The target is the beta subunit of the carboxyl transferase of a bacterial acetyl-CoA carboxylase, possibly just one domain of it.

Target sequence: MSDQAPILAASAVVRDEQERILLVQRANPPDKGCWTLPGGRVDPGETLEQAAIREVFEETGLVIRIVRELGQLDVPDGKGGIYEIHDFLAEKIDGKAVAGDDAAAIGWFRNDELSKLPLTPDLLQYLNRYGVYS

The site centres on a target helix carrying Gln50, Ile53, Arg54, Phe57 and Glu58. Val63 lies on a neighbouring strand, and nearby loops supply the acidic Asp43, Glu46 and Asp101. The binder is a 73-residue helical miniprotein.

Starting binder: LKVPENWSPEDRAIGQQVLDLMTRIRELGRSGAASEKLRQKVEAHERFLVAAMKDPVLARILHKSAERFLAAQ

A model of the two together, with the target as the first chain:
């Protein structure tokens, strides 16, 4: 139906030593002020895993290792196209999380804290489906 | 830090380019006018460099990030 290829994106569920999940707070619409997974578009010449590692580093300063792919979802881009988003389970290798230029904040959250946050739409549903929430 | 000698010639070339870019990145952080956010990004790249010199895949990722970071300054 679409006459253009989907835009590939990658994001990561990053866990720390206390099994908290790293989230970034959106600085701009849509969903400004909502928390979501770190991630972004895949650049030419990158694999999905490389894009996830790069985007997490750029957004948070953390170096991560990919454990496995959790799943994929398609999200309308608002212009008649589709983002094809691949989510990965990842572990922190090193670093302290510091918000990048594109995020209002970053945080580590326990699973029992997630339902109390303003999350981007359907995030809890996806995390539950992946087996990484409760 | 130095590029591991057991990497392929192509990987070693990328590793050397990363080291060169890091020299430029360090200079940004030494300025008295550098913001705290800039210094934090420089420090993050320094930490990534340690991991990158153990894994040529990470070296390629740092190479791209370092280039993008310098271009934005």
């Amino acid at each position: 139906m679409s006459d253009q290829a989907p835009i590939l994106a990658a994001s990561a569920v990053v866990r720390d030593e206390q099994e908290r999940i790293l989230l970034v707070q959106r600085a701009n619409p849509p969903d400004k002020g909502c928390w979501t997974l770190p991630g972004g578009r895949v650049d030419p010449g990158e694999t999905l895993e490389q894009a996830a590692i790069r985007e997490v580093f750029e957004e948070t300063g953390l170096v991560i290792r990919i454990v496995r792919e959790l799943g994929q979802l398609d999200v309308p881009d608002g212009k008649g196209g589709i983002y094809e988003i691949h989510d990965f389970l990842a572990e922190k290798i090193d670093g302290k999380a510091v918000a990048g230029d594109d995020a209002a904040a970053i945080g580590w959250f326990r699973n029992d804290e997630l339902s109390k946050l303003p999350l981007t739409p359907d995030l809890l549903q996806y995390l539950n489906r992946y087996g990484v929430y409760s | 830090l130095k590029v591991p000698e057991n990497w392929s010639p192509e990987d070693r070339a990328i590793g050397q380019q990363v080291l060169d870019l890091m020299t430029r990145i360090r200079e940004l952080g030494r300025s008295g006018a550098a913001s705290e956010k800039l210094r934090q990004k420089v420090e993050a790249h320094e930490r990534f460099l340690v991991a990158a010199m153990k894994d040529p895949v990470l070296a390629r990722i740092l190479h791209k990030s370092a280039e993008r970071f310098l271009a934005a300054q």

The binder's second helix lays Ala44, His45 and Phe48 against target Phe57. Its third helix adds Ile61 and Ser65, along with the salt bridges of Lys64 and Arg68. None of these binders has been made or tested, and all structures and binding effects are computed. Each step alters the reference, the best design so far, which is initially the starting binder.

## Step 1: F48M and R68N

The variant with F48M and R68N seems, in prediction, to bind far less strongly than the reference. Met48 still meets target Phe57 and Val63, as the phenylalanine does. Short, neutral Asn68 gives up the arginine's salt bridges to target Asp43 and Glu58, and binder Lys64 loses its hold on target Asp43 and Arg54. Lost charge pairing is a plausible cause, though the methionine may contribute.

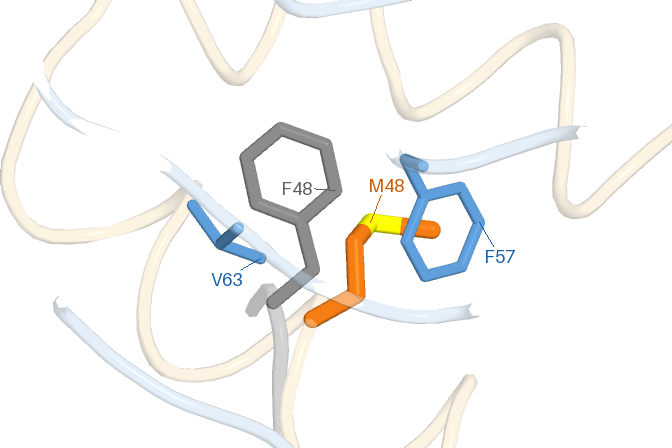
F48M beside target Phe57 and Val63, with the old side chain gray, the new one orange and target residues blue. The close-ups each come from a single predicted structure, whose polar contacts are dashed; the text follows the consensus of the predictions, so the two can differ.

## Step 2: K37G and F48W

Through K37G and F48W, the binder's predicted affinity falls steeply, and no reliable bound arrangement emerges. Glycine removes the side chain that pairs with target Asp101 and tends to loosen a helix. Tryptophan may be too large for the space beside target Phe57 and Val63. Either could be responsible.

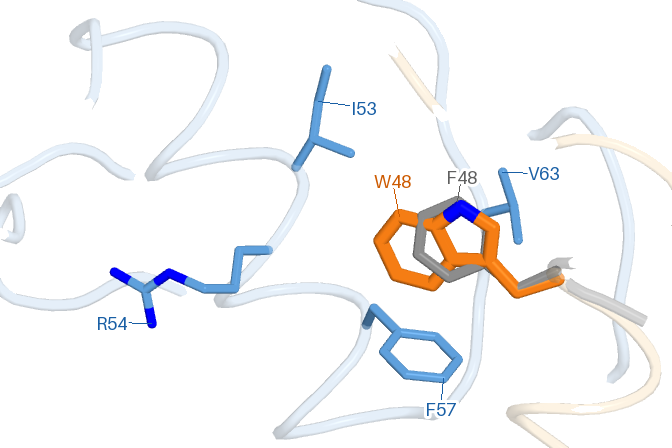
F48W with target Ile53, Arg54, Phe57 and Val63.

## Step 3: R47P and K64R

The likely reading of R47P with K64R is no real difference in predicted affinity. Pro47 keeps the contact with target Gly95 and adds Asp94, while Arg64 trades a salt bridge to target Asp43 for one to Glu46. Binder Ser65 gains a hydrogen bond to target Glu58, but binder Ala44 leaves target Phe57. Gains and losses may cancel, and the reference stays.

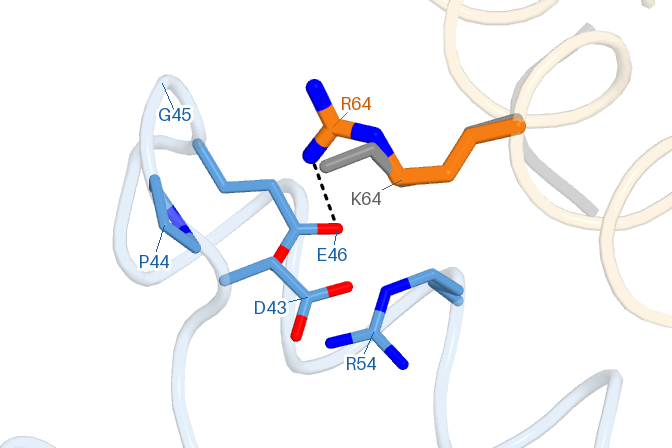
K64R with target Asp43, Pro44, Gly45, Glu46 and Arg54.

## Step 4: Q40I

The Q40I variant appears to bind about as strongly as the reference in the model. Isoleucine rests on target Val98 just as glutamine does, and binder Lys64 picks up a salt bridge to target Glu46. A more hydrophobic partner for Val98 brings no evident benefit and is not kept.

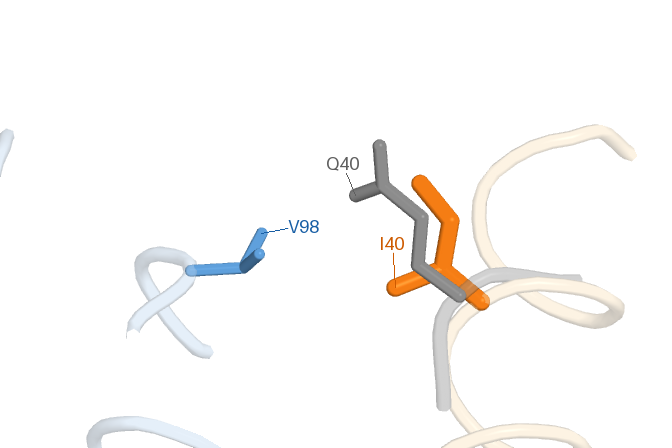
Q40I with target Val98.

## Step 5: F48Y

With F48Y, computed affinity drops sharply, and the binder has no dependable placement on the target. Tyrosine adds only a hydroxyl to the ring that lies against target Phe57 and Val63. This nonpolar spot probably offers the hydroxyl neither room nor a hydrogen-bond partner.

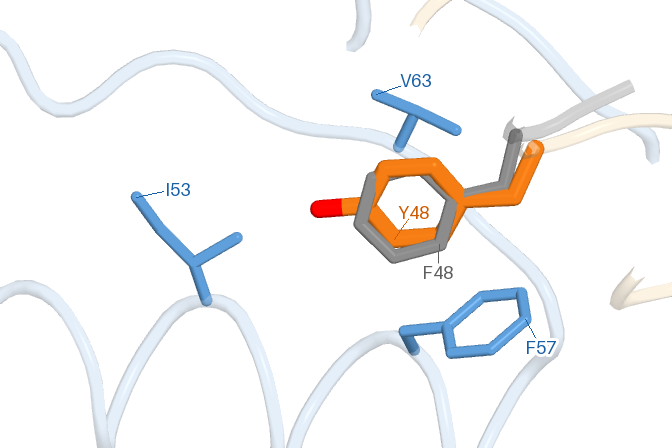
F48Y with target Ile53, Phe57 and Val63.

## Step 6: S65H

For S65H, the prediction is a loss in affinity. Histidine keeps the serine's contact with target Phe57 and adds packing and a hydrogen bond to Glu58, yet binder Lys64 disengages from target Asp43 and Arg54. The larger side chain may gain its contacts at its neighbour's expense.

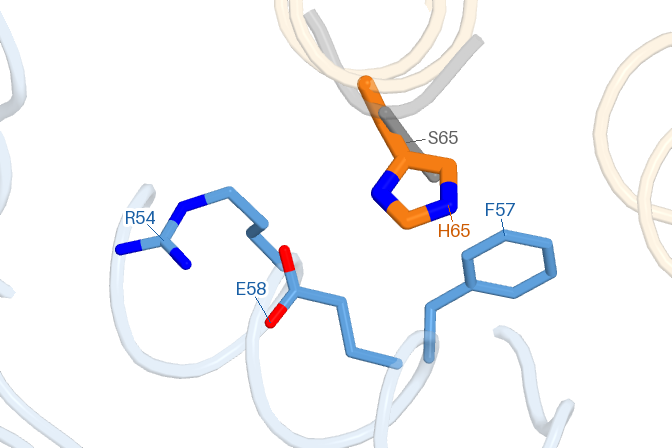
S65H with target Arg54, Phe57 and Glu58.

## Step 7: F48L

The F48L variant is expected to bind less strongly than the reference. Leucine touches the same target residues, Phe57 and Val63, so the identity of the partners does not explain the loss. A flat aromatic ring presumably fills this space better than a smaller, branched chain.

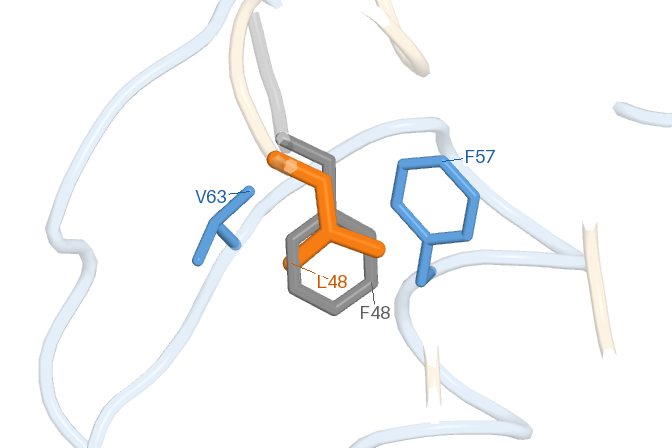
F48L with target Phe57 and Val63.

## Step 8: H45F and R47S

Through H45F and R47S, predicted affinity rises. Phe45 replaces a polar ring with a hydrophobic one against target Phe57. Ser47 only grazes target Asp94 and Gly95, where the arginine rests on Gly95, and binder Ser65 gains a hydrogen bond to target Glu58. Better aromatic packing is an attractive explanation, but neither change is isolated. Both enter the reference.

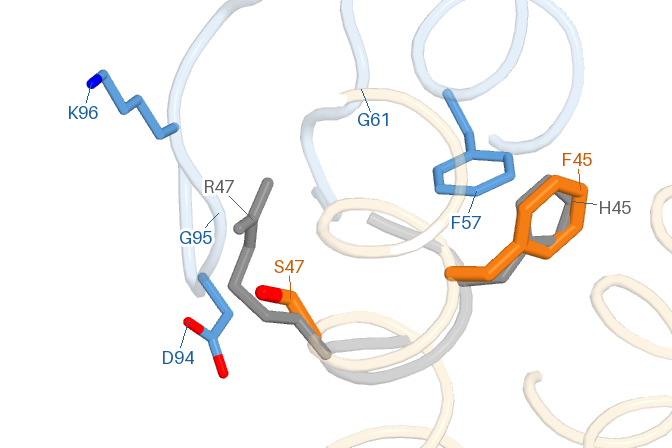
H45F and R47S with target Phe57, Gly61, Asp94, Gly95 and Lys96.

## Step 9: A44V

The reading for A44V is probably a large loss in computed affinity. Valine meets target Phe57 and Gly61, as alanine does, but binder Gln40 comes away from target Val98. A helix approaches closely where it faces a glycine, and the two extra methyl groups may wedge the surfaces apart.

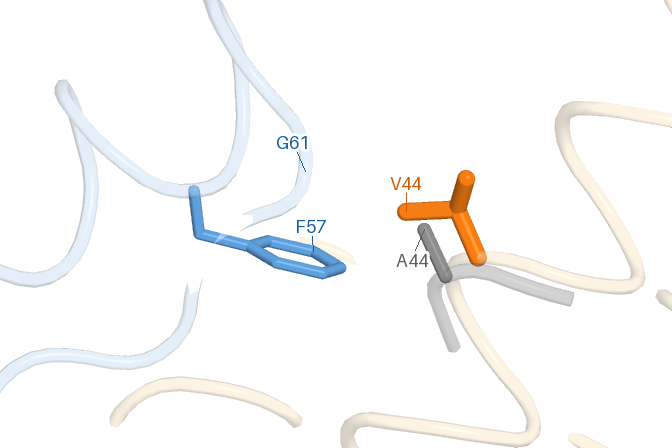
A44V with target Phe57 and Gly61.

## Step 10: F45L

In the model, the F45L variant binds far less strongly than the reference. Leucine remains against target Phe57, so hydrophobic contact alone seems insufficient. The broad face of a phenyl ring probably suits this aromatic partner better.

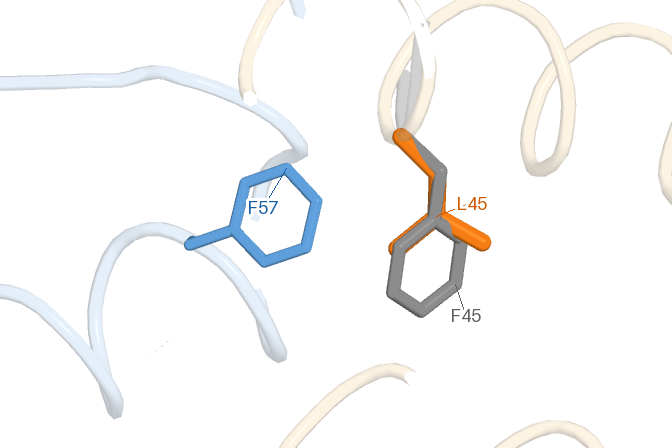
F45L with target Phe57.

## Step 11: K41R and F48I

With K41R and F48I, predicted affinity falls a long way. Arg41 hydrogen-bonds to the backbone of target Glu58, whereas the lysine has no lasting contact in this reference. Ile48 still reaches target Phe57 and Val63, but binder Ala44 loses target Phe57 and binder Ile61 loses target Gln50. As in step 7, removing the ring at position 48 is the likelier cause.

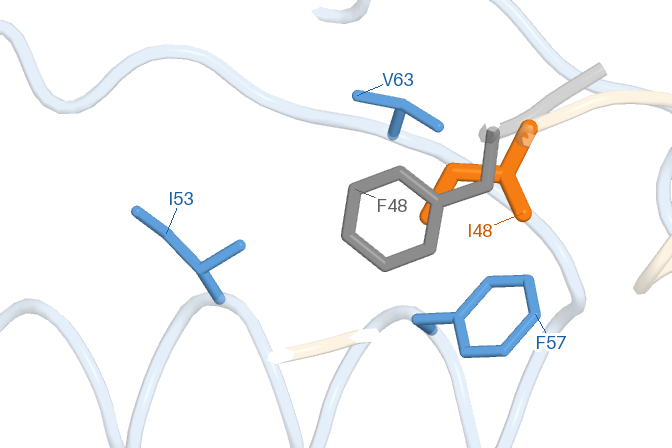
F48I with target Ile53, Phe57 and Val63.

## Step 12: F45Q and R68F

For F45Q with R68F, the forecast is a large loss in affinity, with no trustworthy model of the complex. Glutamine removes an aromatic partner of target Phe57, and phenylalanine cannot replace the arginine's salt bridges to target Asp43 and Glu58. Each change appears to mismatch its surroundings, and their effects cannot be separated.

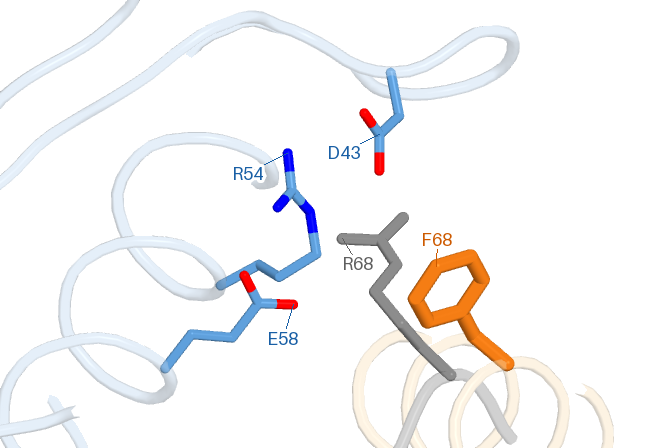
R68F with target Asp43, Arg54 and Glu58.

## Step 13: F48V and V50I

The variant carrying F48V and V50I is predicted to bind much less strongly, and its position on the target is uncertain. Binder Val50 merely brushes target Asp94, so enlarging it seems the lesser change. Valine at position 48 probably leaves a gap beside target Phe57 and Val63.

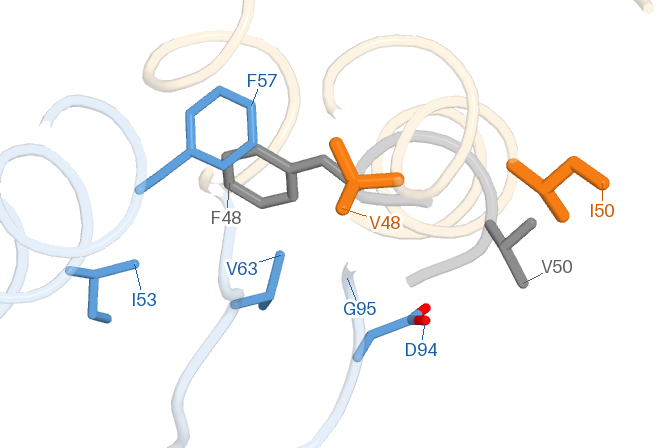
F48V and V50I with target Ile53, Phe57, Val63, Asp94 and Gly95.

## Step 14: K41E, F48R and L58A

Through K41E, F48R and L58A, computed affinity drops steeply, and no convincing complex forms. Glu41 reverses a charge near acidic target residues, Arg48 brings a charge to the nonpolar patch at target Phe57 and Val63, and Ala58 shortens a side chain that rests on target Ile53. All three could contribute.

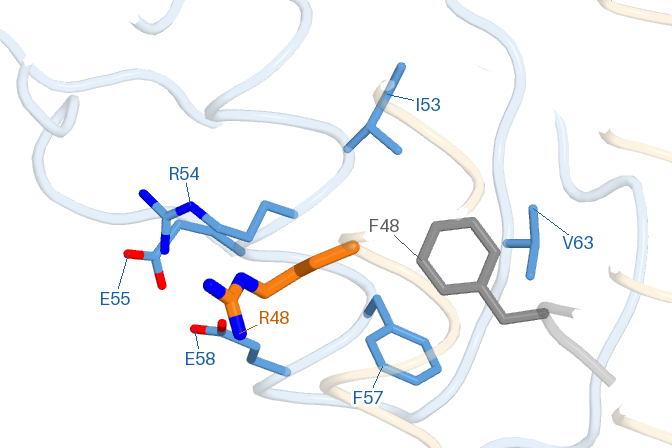
F48R, with the variant laid onto the reference's pose, beside target Ile53, Arg54, Glu55, Phe57, Glu58 and Val63.

## Step 15: V50Y

V50Y probably makes no real difference to predicted affinity. The valine's faint contact with target Asp94 disappears, and tyrosine finds no persistent partner. This binder position seems to lie at the margin of the interface, and the reference keeps valine.

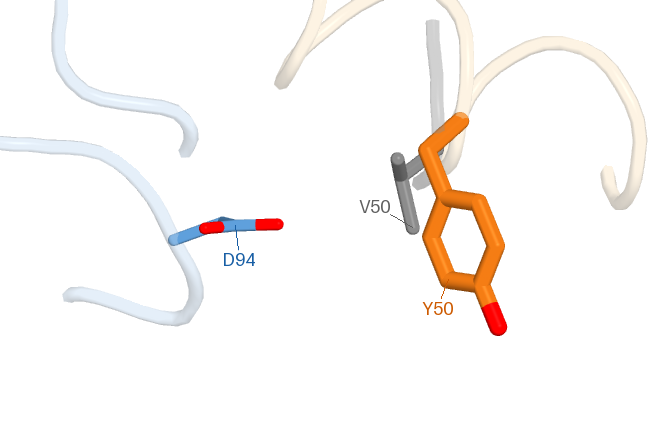
V50Y with target Asp94.

## Step 16: I61V

The I61V variant seems, by prediction, to bind more strongly than the reference. Valine retains target Gln50, Ile53 and Arg54, while binder Gln40 loses target Val98 and binder Ala44 loses target Gly61. These contacts do not explain the gain, though one less methyl group may let the helices settle together more comfortably. Val61 is carried forward.

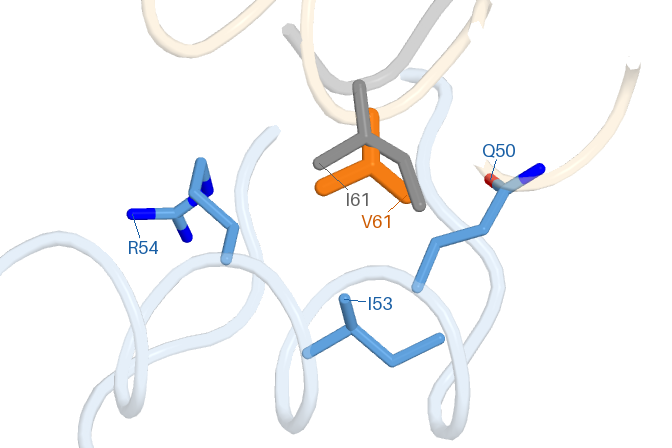
I61V with target Gln50, Ile53 and Arg54.

## Step 17: F45W and L58D

With F45W and L58D, modelled affinity falls sharply. Trp45 stays on target Phe57, but Asp58 scarcely reaches target Ile53, the leucine's packing partner. Binder Lys41 exchanges the backbone hydrogen bond it now makes to target Glu58 for a salt bridge to Asp101, and binder Ala44 regains target Gly61. Binder Ser65 and Arg68 stop packing on target Phe57 and Arg54, respectively. Either the larger ring or a charge in nonpolar surroundings could drive this shift.

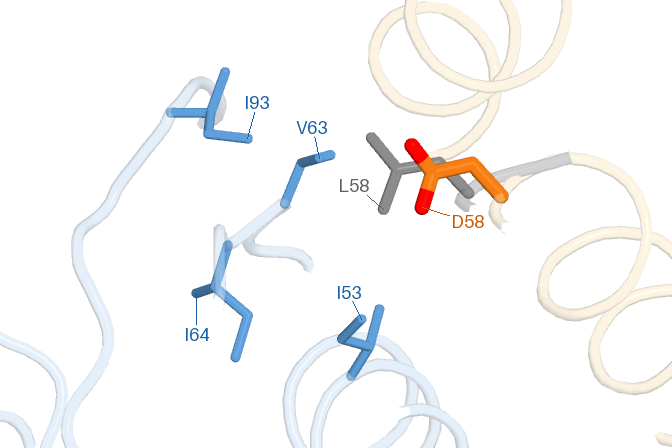
L58D with target Ile53, Val63, Ile64 and Ile93.

## Step 18: L58V and R68K

For L58V with R68K, a large loss in affinity is expected. Val58 falls short of target Ile53. Lys68 keeps the salt bridges to target Asp43 and Glu58 but no longer packs on Arg54. Binder Lys41 and Ser65 lose their hydrogen bonds to target Glu58, while binder Ser47 and Ala51 settle on target Asp94 and Ile93. Preserving charge and hydrophobicity is apparently not enough when reach and shape differ.

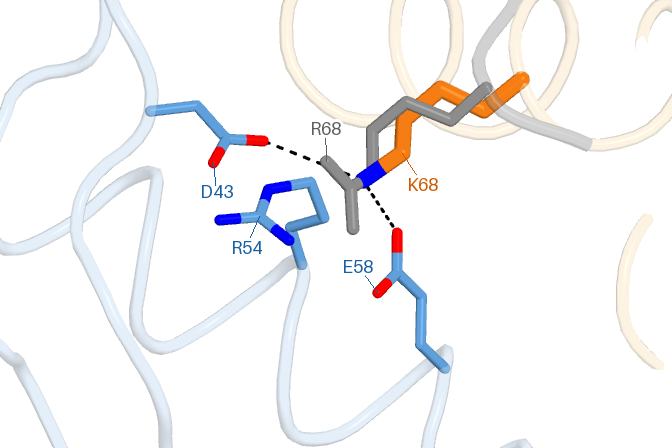
R68K with target Asp43, Arg54 and Glu58.

## Step 19: S47I, A51Y and K64R

The variant with S47I, A51Y and K64R is predicted to bind more strongly than the reference. Ile47 packs on target Asp94, which serine only skims. Where alanine hardly reaches target Val63, Tyr51 covers Val63, Ile93 and Asp94 and hydrogen-bonds to Asp94.

Arg64 keeps the lysine's packing and its hydrogen bond to the backbone of target Pro44, and adds salt bridges to target Asp43 and Glu46, despite the like charge of nearby Arg54. Binder Val57 also meets target Gln50, and binder Ser65 packs on target Glu58. The gain belongs to the three changes together, and all are kept.

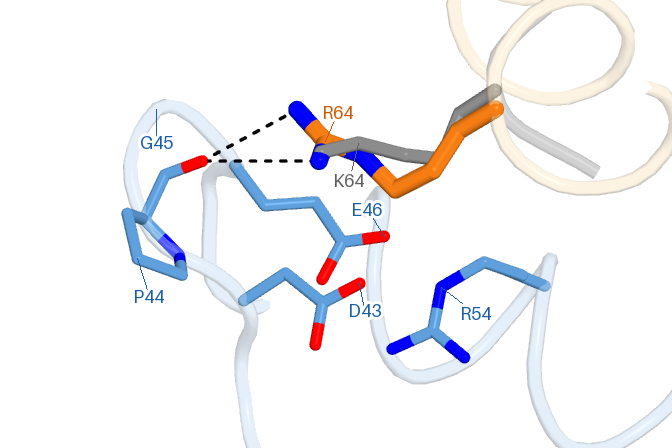
K64R with target Asp43, Pro44, Gly45, Glu46 and Arg54.

## What the target asks of a binder

The best design comes from step 19 and differs from the start by H45F, R47I, A51Y, I61V and K64R. Its interface is modelled with confidence, and its predicted binding is far better than the starting binder's.

Final binder: LKVPENWSPEDRAIGQQVLDLMTRIRELGRSGAASEKLRQKVEAFEIFLVYAMKDPVLARVLHRSAERFLAAQ

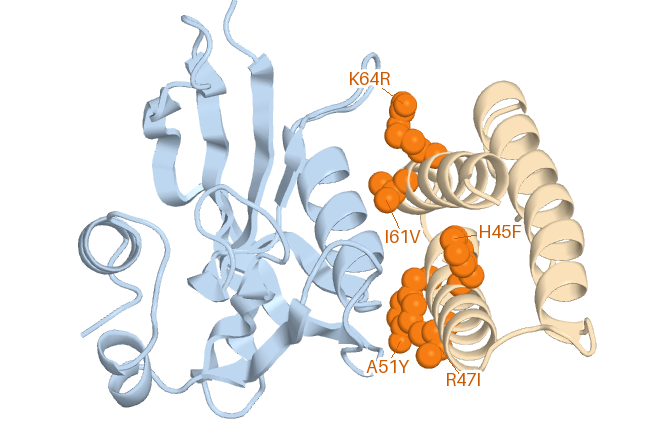
The whole final complex, with the target pale blue, the binder pale orange and side chains that differ from the start as orange spheres.

The predictions favor a closely fitted hydrophobic centre around target Phe57, Ile53 and Val63. On the binder, this means phenylalanine at 45 and 48, with small residues where the approach seems tight: alanine at 44, valine at 61 and serine at 65. Leucine at 58 reaches target Ile53, although its replacements are only seen alongside other changes.

Around this centre, the predictions favor binder arginines at 64 and 68 facing target Asp43, Glu46 and Glu58, and Ile47 with Tyr51 extending the interface toward target Ile93 and Asp94. This support also comes from combined changes. Binder positions 40 and 50 appear indifferent to the replacements tried.

The changes to avoid, according to the predictions, are leucine in place of either central phenylalanine, a hydroxyl on the ring at 48, and added bulk at 44 or 65. Every variant that replaces binder Phe48, Leu58 or Arg68 is computed to bind less well, even when the new residue keeps the same partners.